The binder, a nanobody, covers a patch of helices and loops formed mostly by the C-terminal part of its target, a VapC toxin family PIN domain ribonuclease from Cytophagales. This surface mixes nonpolar side chains, charged groups and exposed backbone.

Target sequence: MAKPINFLLDSNIWLERLLEQEKSEEVGQLLATVPAHQLGISDFSLHSIGVILFKLKRAELFNRFITDLFSEGNVMLYRLSVNEHVTMLDVSSRYNLDFDDSYQYQLTKRNGLEFVTFDSDFNRTDLMPLSPLTALELFRKL

Starting binder sequence: QVQLQESGGGLVQAGGSLRLSCAASGNTDSLDLMGWYRQAPGKEREFVAAIVVDGITEYADSVKGRFTISRDNAKNTVYLQMNSLKPEDTAVYYCASNRPIYWGQGTQVTVSS

Here is the predicted structure of the unmutated complex.
């Protein structure tokens, strides 16, 4: 039996696709190939993307994003419970991560996820962060 | 459990080459992604290179064109060929695997000027 794999995609991955940036096509291949229920977004990333798109005067793009992920797709929404926030200081101090990165780290570890990001800050953690291309190839091997 | 054992580190002059090996043993059936990280004294650990079992490699910008990651799936071994070494490549090099995450003990690479 193939092993299940579930990805958590960092804010910069979603934004790369939404804003059609340089690596948009590589993100698009990941999103098109992996079933939606094996793709995830944190509530933190969702809110951060919302803030950014509203500042860019692209609120309609945010509405379409929500529809694509949750109404038409079954993308997983991950959030820490109140009690799960308690260990955030330990993670932040151990790896010199800000709150945002500590939150994503905790979600990744607690849910057994594969973390997809362009951010090099996670290389100092015990995670093995993935580019979209590496994530896609890992998925196809399974 | 999986055990990862690095080897091949040592002292080398700038401009020289070294080849690191990372042998995996134990329940190795699921080692689809492996990689190398390094940590210099007083610095944070950084990504060096990664390889998926059937193809794609990825490199940190600082090593592109000088380092090559490869693997021998029959031996469950990953290699890091390091060419054109610089003093700033001095670090403990760690092998890592994915799903589940395992880390090796590290091997020291020292590049003298």
């Amino acid at each position: 039996m193939a092993k299940p794999i579930n990805f958590l995609l960092d804010s910069n991955i979603w934004l790369e696709r939404l804003l059609e940036q340089e690596k948009s096509e590589e993100v698009g291949q990941l999103l098109a190939t992996v079933p939606a229920h094996q793709l995830g977004i944190s509530d933190f990333s969702l809110h951060s993307i919302g803030v950014i798109l509203f500042k860019l005067k692209r609120a309609e793009l945010f509405n379409r994003f929500i529809t694509d992920l949750f109404s038409e797709g079954n993308v997983m929404l991950y959030r820490l419970s109140v009690n799960e926030h308690v260990t955030m200081l330990d993670v932040s101090s151990r790896y010199n991560l800000d709150f945002d990165d500590s939150y994503q780290y905790q979600l990744t570890k607690r849910n057994g996820l594969e973390f997809v990001t362009f951010d090099s800050d996670f290389n100092r953690t015990d995670l093995m962060p993935l580019s979209p291309l590496t994530a896609l190839e890992l998925f196809r091997k399974l | 459990q999986v055990q990862l054992q690095e080897s091949g580190g040592g002292l080398v002059q700038a401009g020289g080459s070294l080849r690191l090996s990372c042998a995996a043993s134990g329940n190795t059936d699921s080692l689809d992604l492996m990689g190398w990280y390094r940590q210099a004294p007083g610095k944070e650990r950084e990504f060096v290179a990664a390889i998926v079992v059937d193809g794609i490699t990825e490199y940190a910008d600082s090593v592109k064109g000088r380092f090559t990651i490869s693997r021998d799936n029959a031996k469950n071994t990953v290699y890091l060929q390091m060419n054109s070494l610089k003093p700033e490549d001095t670090a403990v090099y760690y092998c890592a695997s994915n799903r589940p995450i395992y880390w090796g003990q590290g091997t020291q690479v020292t590049v003298s000027s």

Numbering runs sequentially along each chain and follows no antibody scheme. All structures are computed, and each outcome comes from comparing modelled interfaces, with nothing measured. Every mutant is built from and compared with the reference, the best design so far. Substitutions are always in the binder.

The first mutant changes L to F at position 33 in CDR1 and A to T at position 96 in CDR3. L33 rests against the target's M128, T134 and L138, while A96 grazes M128. Do these substitutions leave predicted binding intact?

Prediction: No, they impair it severely, and the starting design remains the reference. The mutant cannot be placed on the target with confidence. Both side chains grow near M128, so crowding is plausible, but either could be responsible.

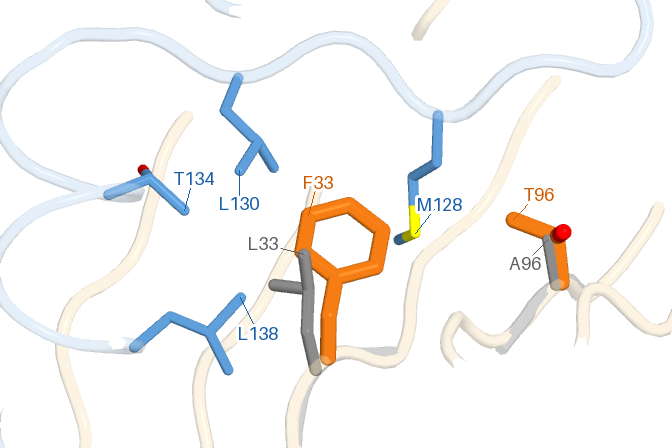
L to F at position 33 and A to T at position 96, laid onto the reference pose near M128, L130, T134 and L138, with old side chains gray, new ones orange and target residues blue. In every panel, a dashed line is a polar contact in that particular model; some don't hold up in repeat predictions, and the text doesn't count them.

Consider D to S at position 54 in CDR2, with N to R at position 98 and P to N at position 100 in CDR3. D54 lies against the target's K141, N98 hydrogen-bonds to its E114, and P100 has no steady partner. Does this make the modelled association less stable?

Prediction: No, association becomes more stable, and this mutant is the new reference. R98 forms a salt bridge with E114 and packs against the target's L138. S54 only brushes the target's E137, and N100 makes no lasting contact. Arginine's long, positively charged side chain seems suited to an acid beside a nonpolar patch, although the gain belongs to the three substitutions together.

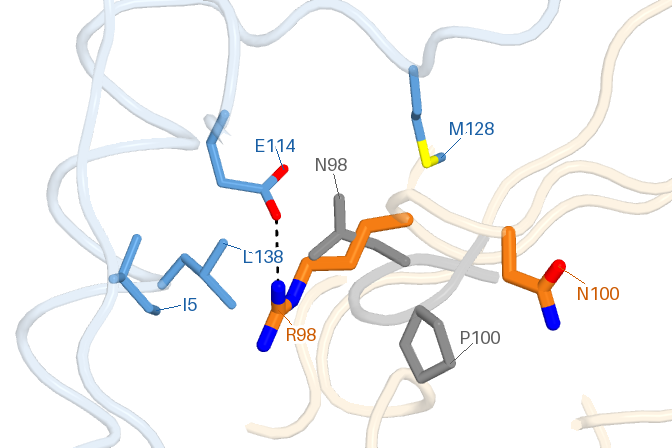
N to R at position 98 and P to N at position 100, with the target's I5, E114, M128 and L138.

In CDR1, D29 forms a salt bridge with the target's K3. In CDR3, S97 skims the target's M128, and R98 engages its E114 and L138. True or false: D to Y at position 29, S to K at position 97 and R to E at position 98 would boost predicted affinity.

Prediction: False; expected affinity falls sharply, and the reference stands. No reliable complex emerges. The mutant removes the charges behind both salt bridges and probably sets an acid against E114, but the individual effects cannot be separated.

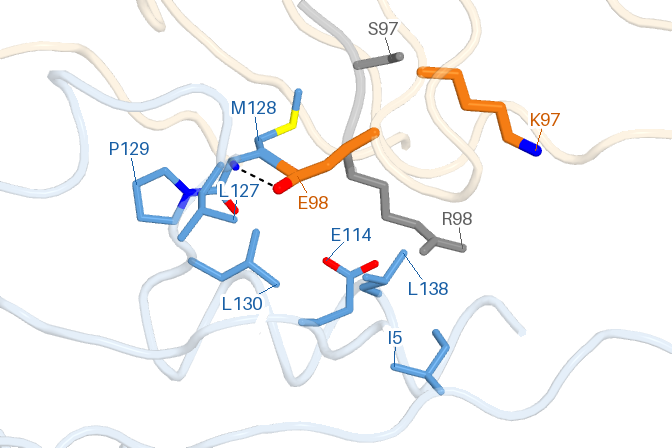
R to E at position 98 and S to K at position 97, with the target's I5, E114, L127 to L130 and L138.

The binder's D32, in CDR1, packs against the target's L138. Does D to A at position 32 leave predicted binding intact?

Prediction: Yes, and it improves it, so A32 is carried forward. The alanine lightly touches the target's L138 and L142. The pose shifts, and framework residue Y37 leaves the target's N123 for D126 and L127, hydrogen-bonding to the L127 backbone. Removing a charge from beside a leucine may help, as may the new seating.

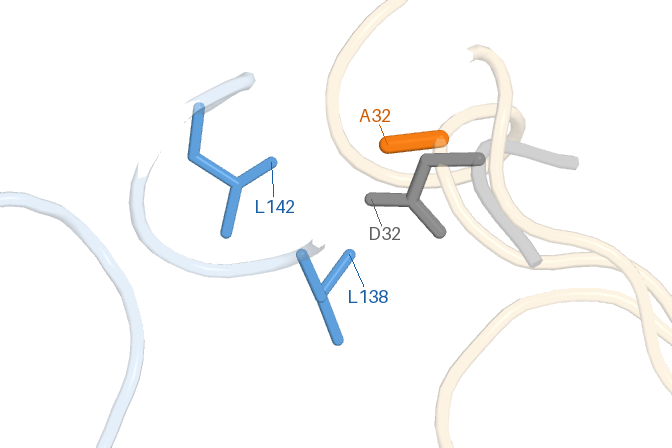
D to A at position 32, with the target's L138 and L142.

In CDR2, I56 sits against the target's T134 and E137. Does I to A at position 56 make the modelled association less stable?

Prediction: No, association becomes more stable, and the reference now includes A56. The alanine still packs on E137, while the binder's E58 gains contact with the target's L130. A bulky nonpolar group may offer little on this polar stretch of helix, and trimming it may let its neighbours settle closer.

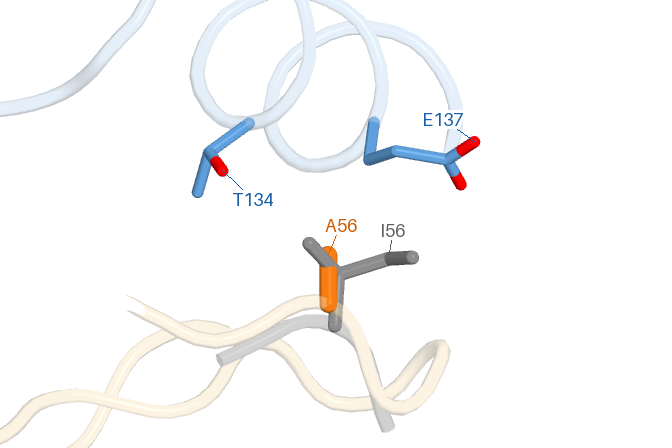
I to A at position 56, with the target's T134 and E137.

The binder's M34 in CDR1 grazes the target's M128, A50 in CDR2 packs against it, and I101 in CDR3 has no steady contact. True or false: M to I at position 34, A to G at position 50 and I to L at position 101 would boost predicted affinity.

Prediction: False; expected affinity stays about level, and the reference is unchanged. I34 and G50 only brush M128, and L101 just reaches the target's K109. The binder's R98 picks up M128 while Y37 loses it, so gains and losses may cancel.

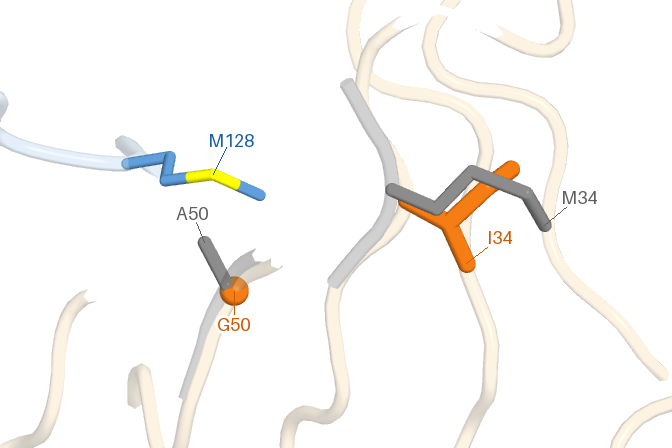
A to G at position 50 and M to I at position 34, with the target's M128.

V52, in CDR2, packs on the target's L138. Does V to P at position 52 leave predicted binding intact?

Prediction: No, it impairs it badly, and valine stays. The model finds no convincing placement. Proline lacks a backbone NH and restricts the chain, so it may distort CDR2 as well as disturb the contact with L138.

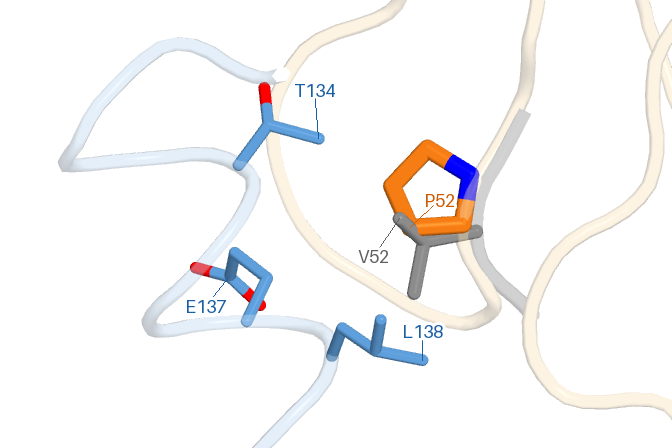
V to P at position 52, laid onto the reference pose near the target's T134, E137 and L138.

G35, in CDR1, barely reaches the target's M128. R98 pairs with the target's E114, lies against L138 and by now hydrogen-bonds to the backbone of P4. Do G to S at position 35 and R to K at position 98 make the modelled association less stable?

Prediction: Yes, association becomes far less stable, and neither is kept. No dependable pose is found. Lysine keeps the charge but lacks arginine's broad hydrogen-bonding head, while serine adds a side chain where there was none. Either could explain the loss.

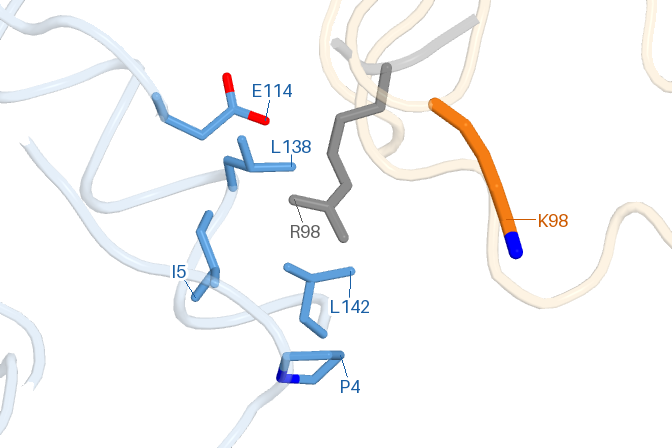
R to K at position 98, laid onto the reference pose near the target's P4, I5, E114, L138 and L142.

Now G35, with its faint contact to the target's M128, changes alone. True or false: G to N at position 35 would boost predicted affinity.

Prediction: False; expected affinity drops steeply, and glycine is retained. The complex again cannot be modelled confidently. There may be no room for a polar side chain beside M128, which would also fit the result with serine.

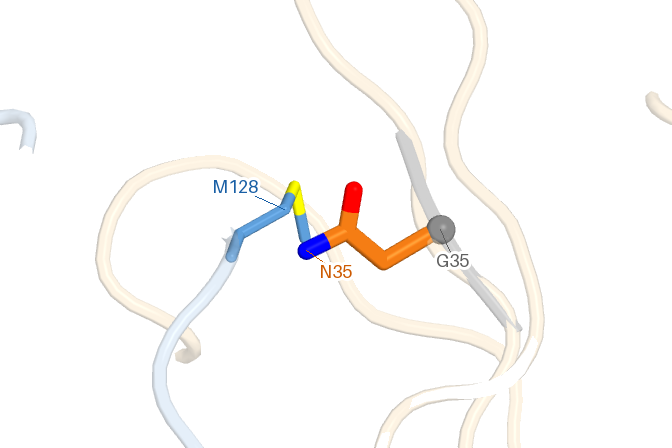
G to N at position 35, laid onto the reference pose near the target's M128.

The binder's R98 links the target's P4, E114 and L138. Does R to H at position 98, on its own, leave predicted binding intact?

Prediction: No, it impairs it greatly, so arginine stays. H98 hydrogen-bonds to E114, but the salt bridge and the contacts with P4 and L138 are gone. Histidine is shorter and mostly neutral, which suggests that reach and charge both matter here.

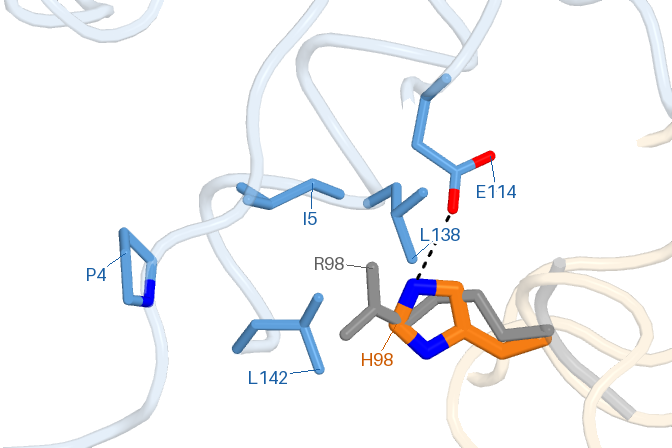
R to H at position 98, with the target's P4, I5, E114, L138 and L142.

Take S to D at position 30 in CDR1, together with A to G at position 50 and I to L at position 101. A50 packs on the target's M128, and neither S30 nor I101 has a steady partner. Does this make the modelled association less stable?

Prediction: No, association becomes more stable, and all three enter the reference. G50 only skims M128, D30 and L101 make no lasting contact, and the binder's Y37 loses its hydrogen bonds to the backbone of the target's L127 and M128. These contacts do not explain the gain. G50 and L101 also appeared in the mutant that stayed level, which hints at a role for D30 without isolating it.

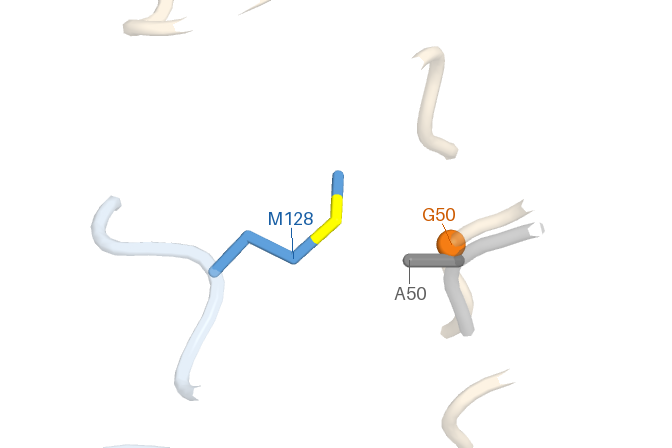
A to G at position 50, with the target's M128.

The binder's A32 now packs on the target's L142 and V52 on L138, while S54 hydrogen-bonds to E137 and lies against K141. True or false: A to L at position 32, V to T at position 52 and S to T at position 54 would boost predicted affinity.

Prediction: False; expected affinity goes far down, and the mutant is dropped. Its placement is too uncertain to read contacts from. Threonine at 52 would bring a hydroxyl to a nonpolar contact, and the other substitutions add bulk, so several causes are possible.

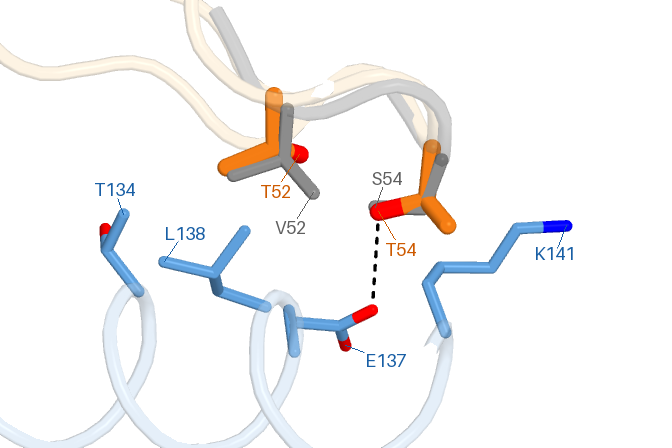
S to T at position 54 and V to T at position 52, laid onto the reference pose near the target's T134, E137, L138 and K141.

In CDR1, T28 has no steady contact and M34 grazes the target's M128. Do T to E at position 28 and M to I at position 34 leave predicted binding intact?

Prediction: Yes, and they improve it, giving a new reference. E28 finds no regular partner, and I34 remains marginal to M128. In the framework, D61 gains hydrogen bonds to the target's S120 and N123, while Y37 stops packing on L127 and M128. The benefit is probably indirect and cannot be assigned to either substitution.

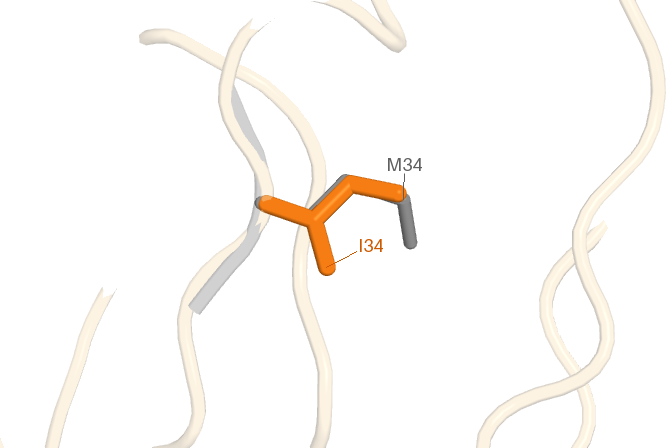
M to I at position 34, with no target residue close enough to be drawn.

G50, in CDR2, lightly touches the target's M128. Does G to L at position 50 make the modelled association less stable?

Prediction: Yes, association becomes much less stable, and glycine stays. L50 packs on the target's L130, and the binder's Y37 regains contact with L127 and M128. However, framework residue F47 loses M128, and D61 loses its bonds to S120 and N123. The leucine seems to wedge the framework out of position, at a cost the new contacts do not repay.

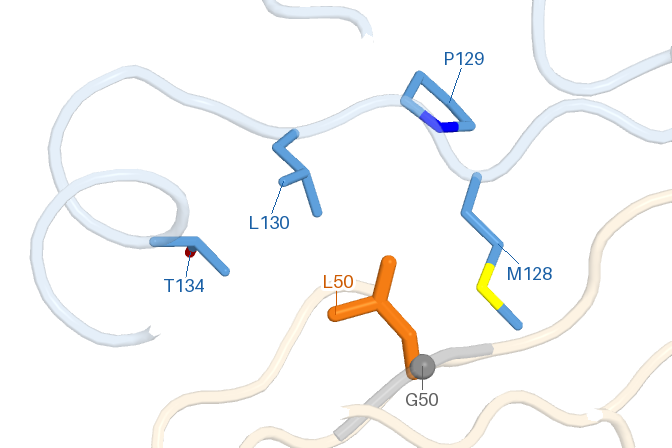
G to L at position 50, with the target's M128, P129, L130 and T134.

Within CDR2, G50 brushes the target's M128 and V53 packs on K141. E58 lies against the target's L130 and T134 and hydrogen-bonds to S131 and T134. True or false: G to N at position 50, V to I at position 53 and E to V at position 58 would boost predicted affinity.

Prediction: False; expected affinity falls a long way, and the reference holds. No trustworthy pose results. Valine cannot make the side-chain hydrogen bonds of E58, and asparagine may crowd position 50 as leucine appears to, though no single substitution can be blamed.

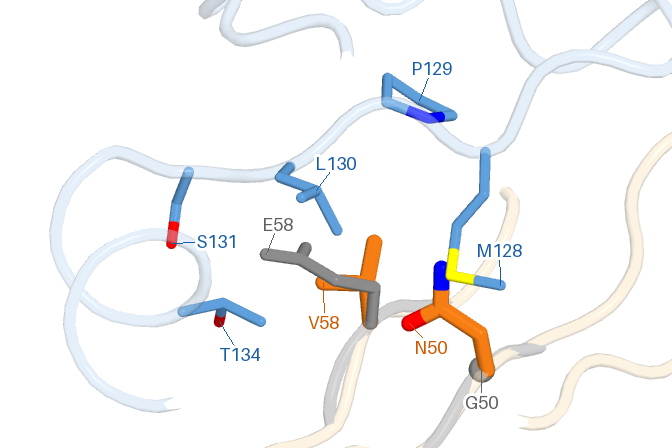
E to V at position 58 and G to N at position 50, laid onto the reference pose near the target's M128 to S131 and T134.

The best design overall is the reference that gained E28 and I34. It also carries D30, A32, G50, S54, A56, R98, N100 and L101. Its interface is modelled with confidence, and it is predicted to bind far better than the starting design.

Final binder sequence: QVQLQESGGGLVQAGGSLRLSCAASGNEDDLALIGWYRQAPGKEREFVAGIVVSGATEYADSVKGRFTISRDNAKNTVYLQMNSLKPEDTAVYYCASRRNLYWGQGTQVTVSS

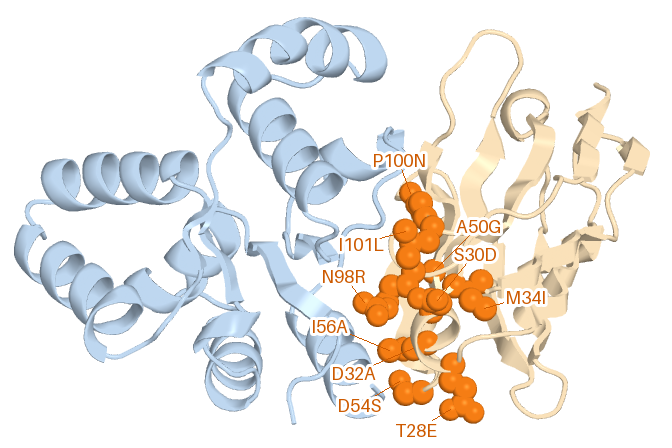
The whole final complex, with the target pale blue, the binder pale orange and side chains that differ from the start as orange spheres.

Against this target, the predictions favor nonpolar packing surrounded by well-placed polar groups. The binder's L33, F47 and V52 cover the target's M128 and L138. Arginine at position 98 reaches from a salt bridge with the target's E114 to L138 and the P4 backbone. E58 hydrogen-bonds to the target's S131 and T134, and S54 to E137, although neither was changed alone. The framework contributes too, with F47 and D61 bonding to the target between S120 and T125.

The predictions also favor small residues at several binder positions: alanine at 32 and 56, glycine at 35, and glycine or alanine at 50. The clearest things to avoid, each tested alone, are asparagine at 35, leucine at 50, proline at 52 and histidine at 98. Added bulk near the target's M128 and an acid facing its E114 also look unfavorable, though that evidence comes partly or wholly from combined substitutions.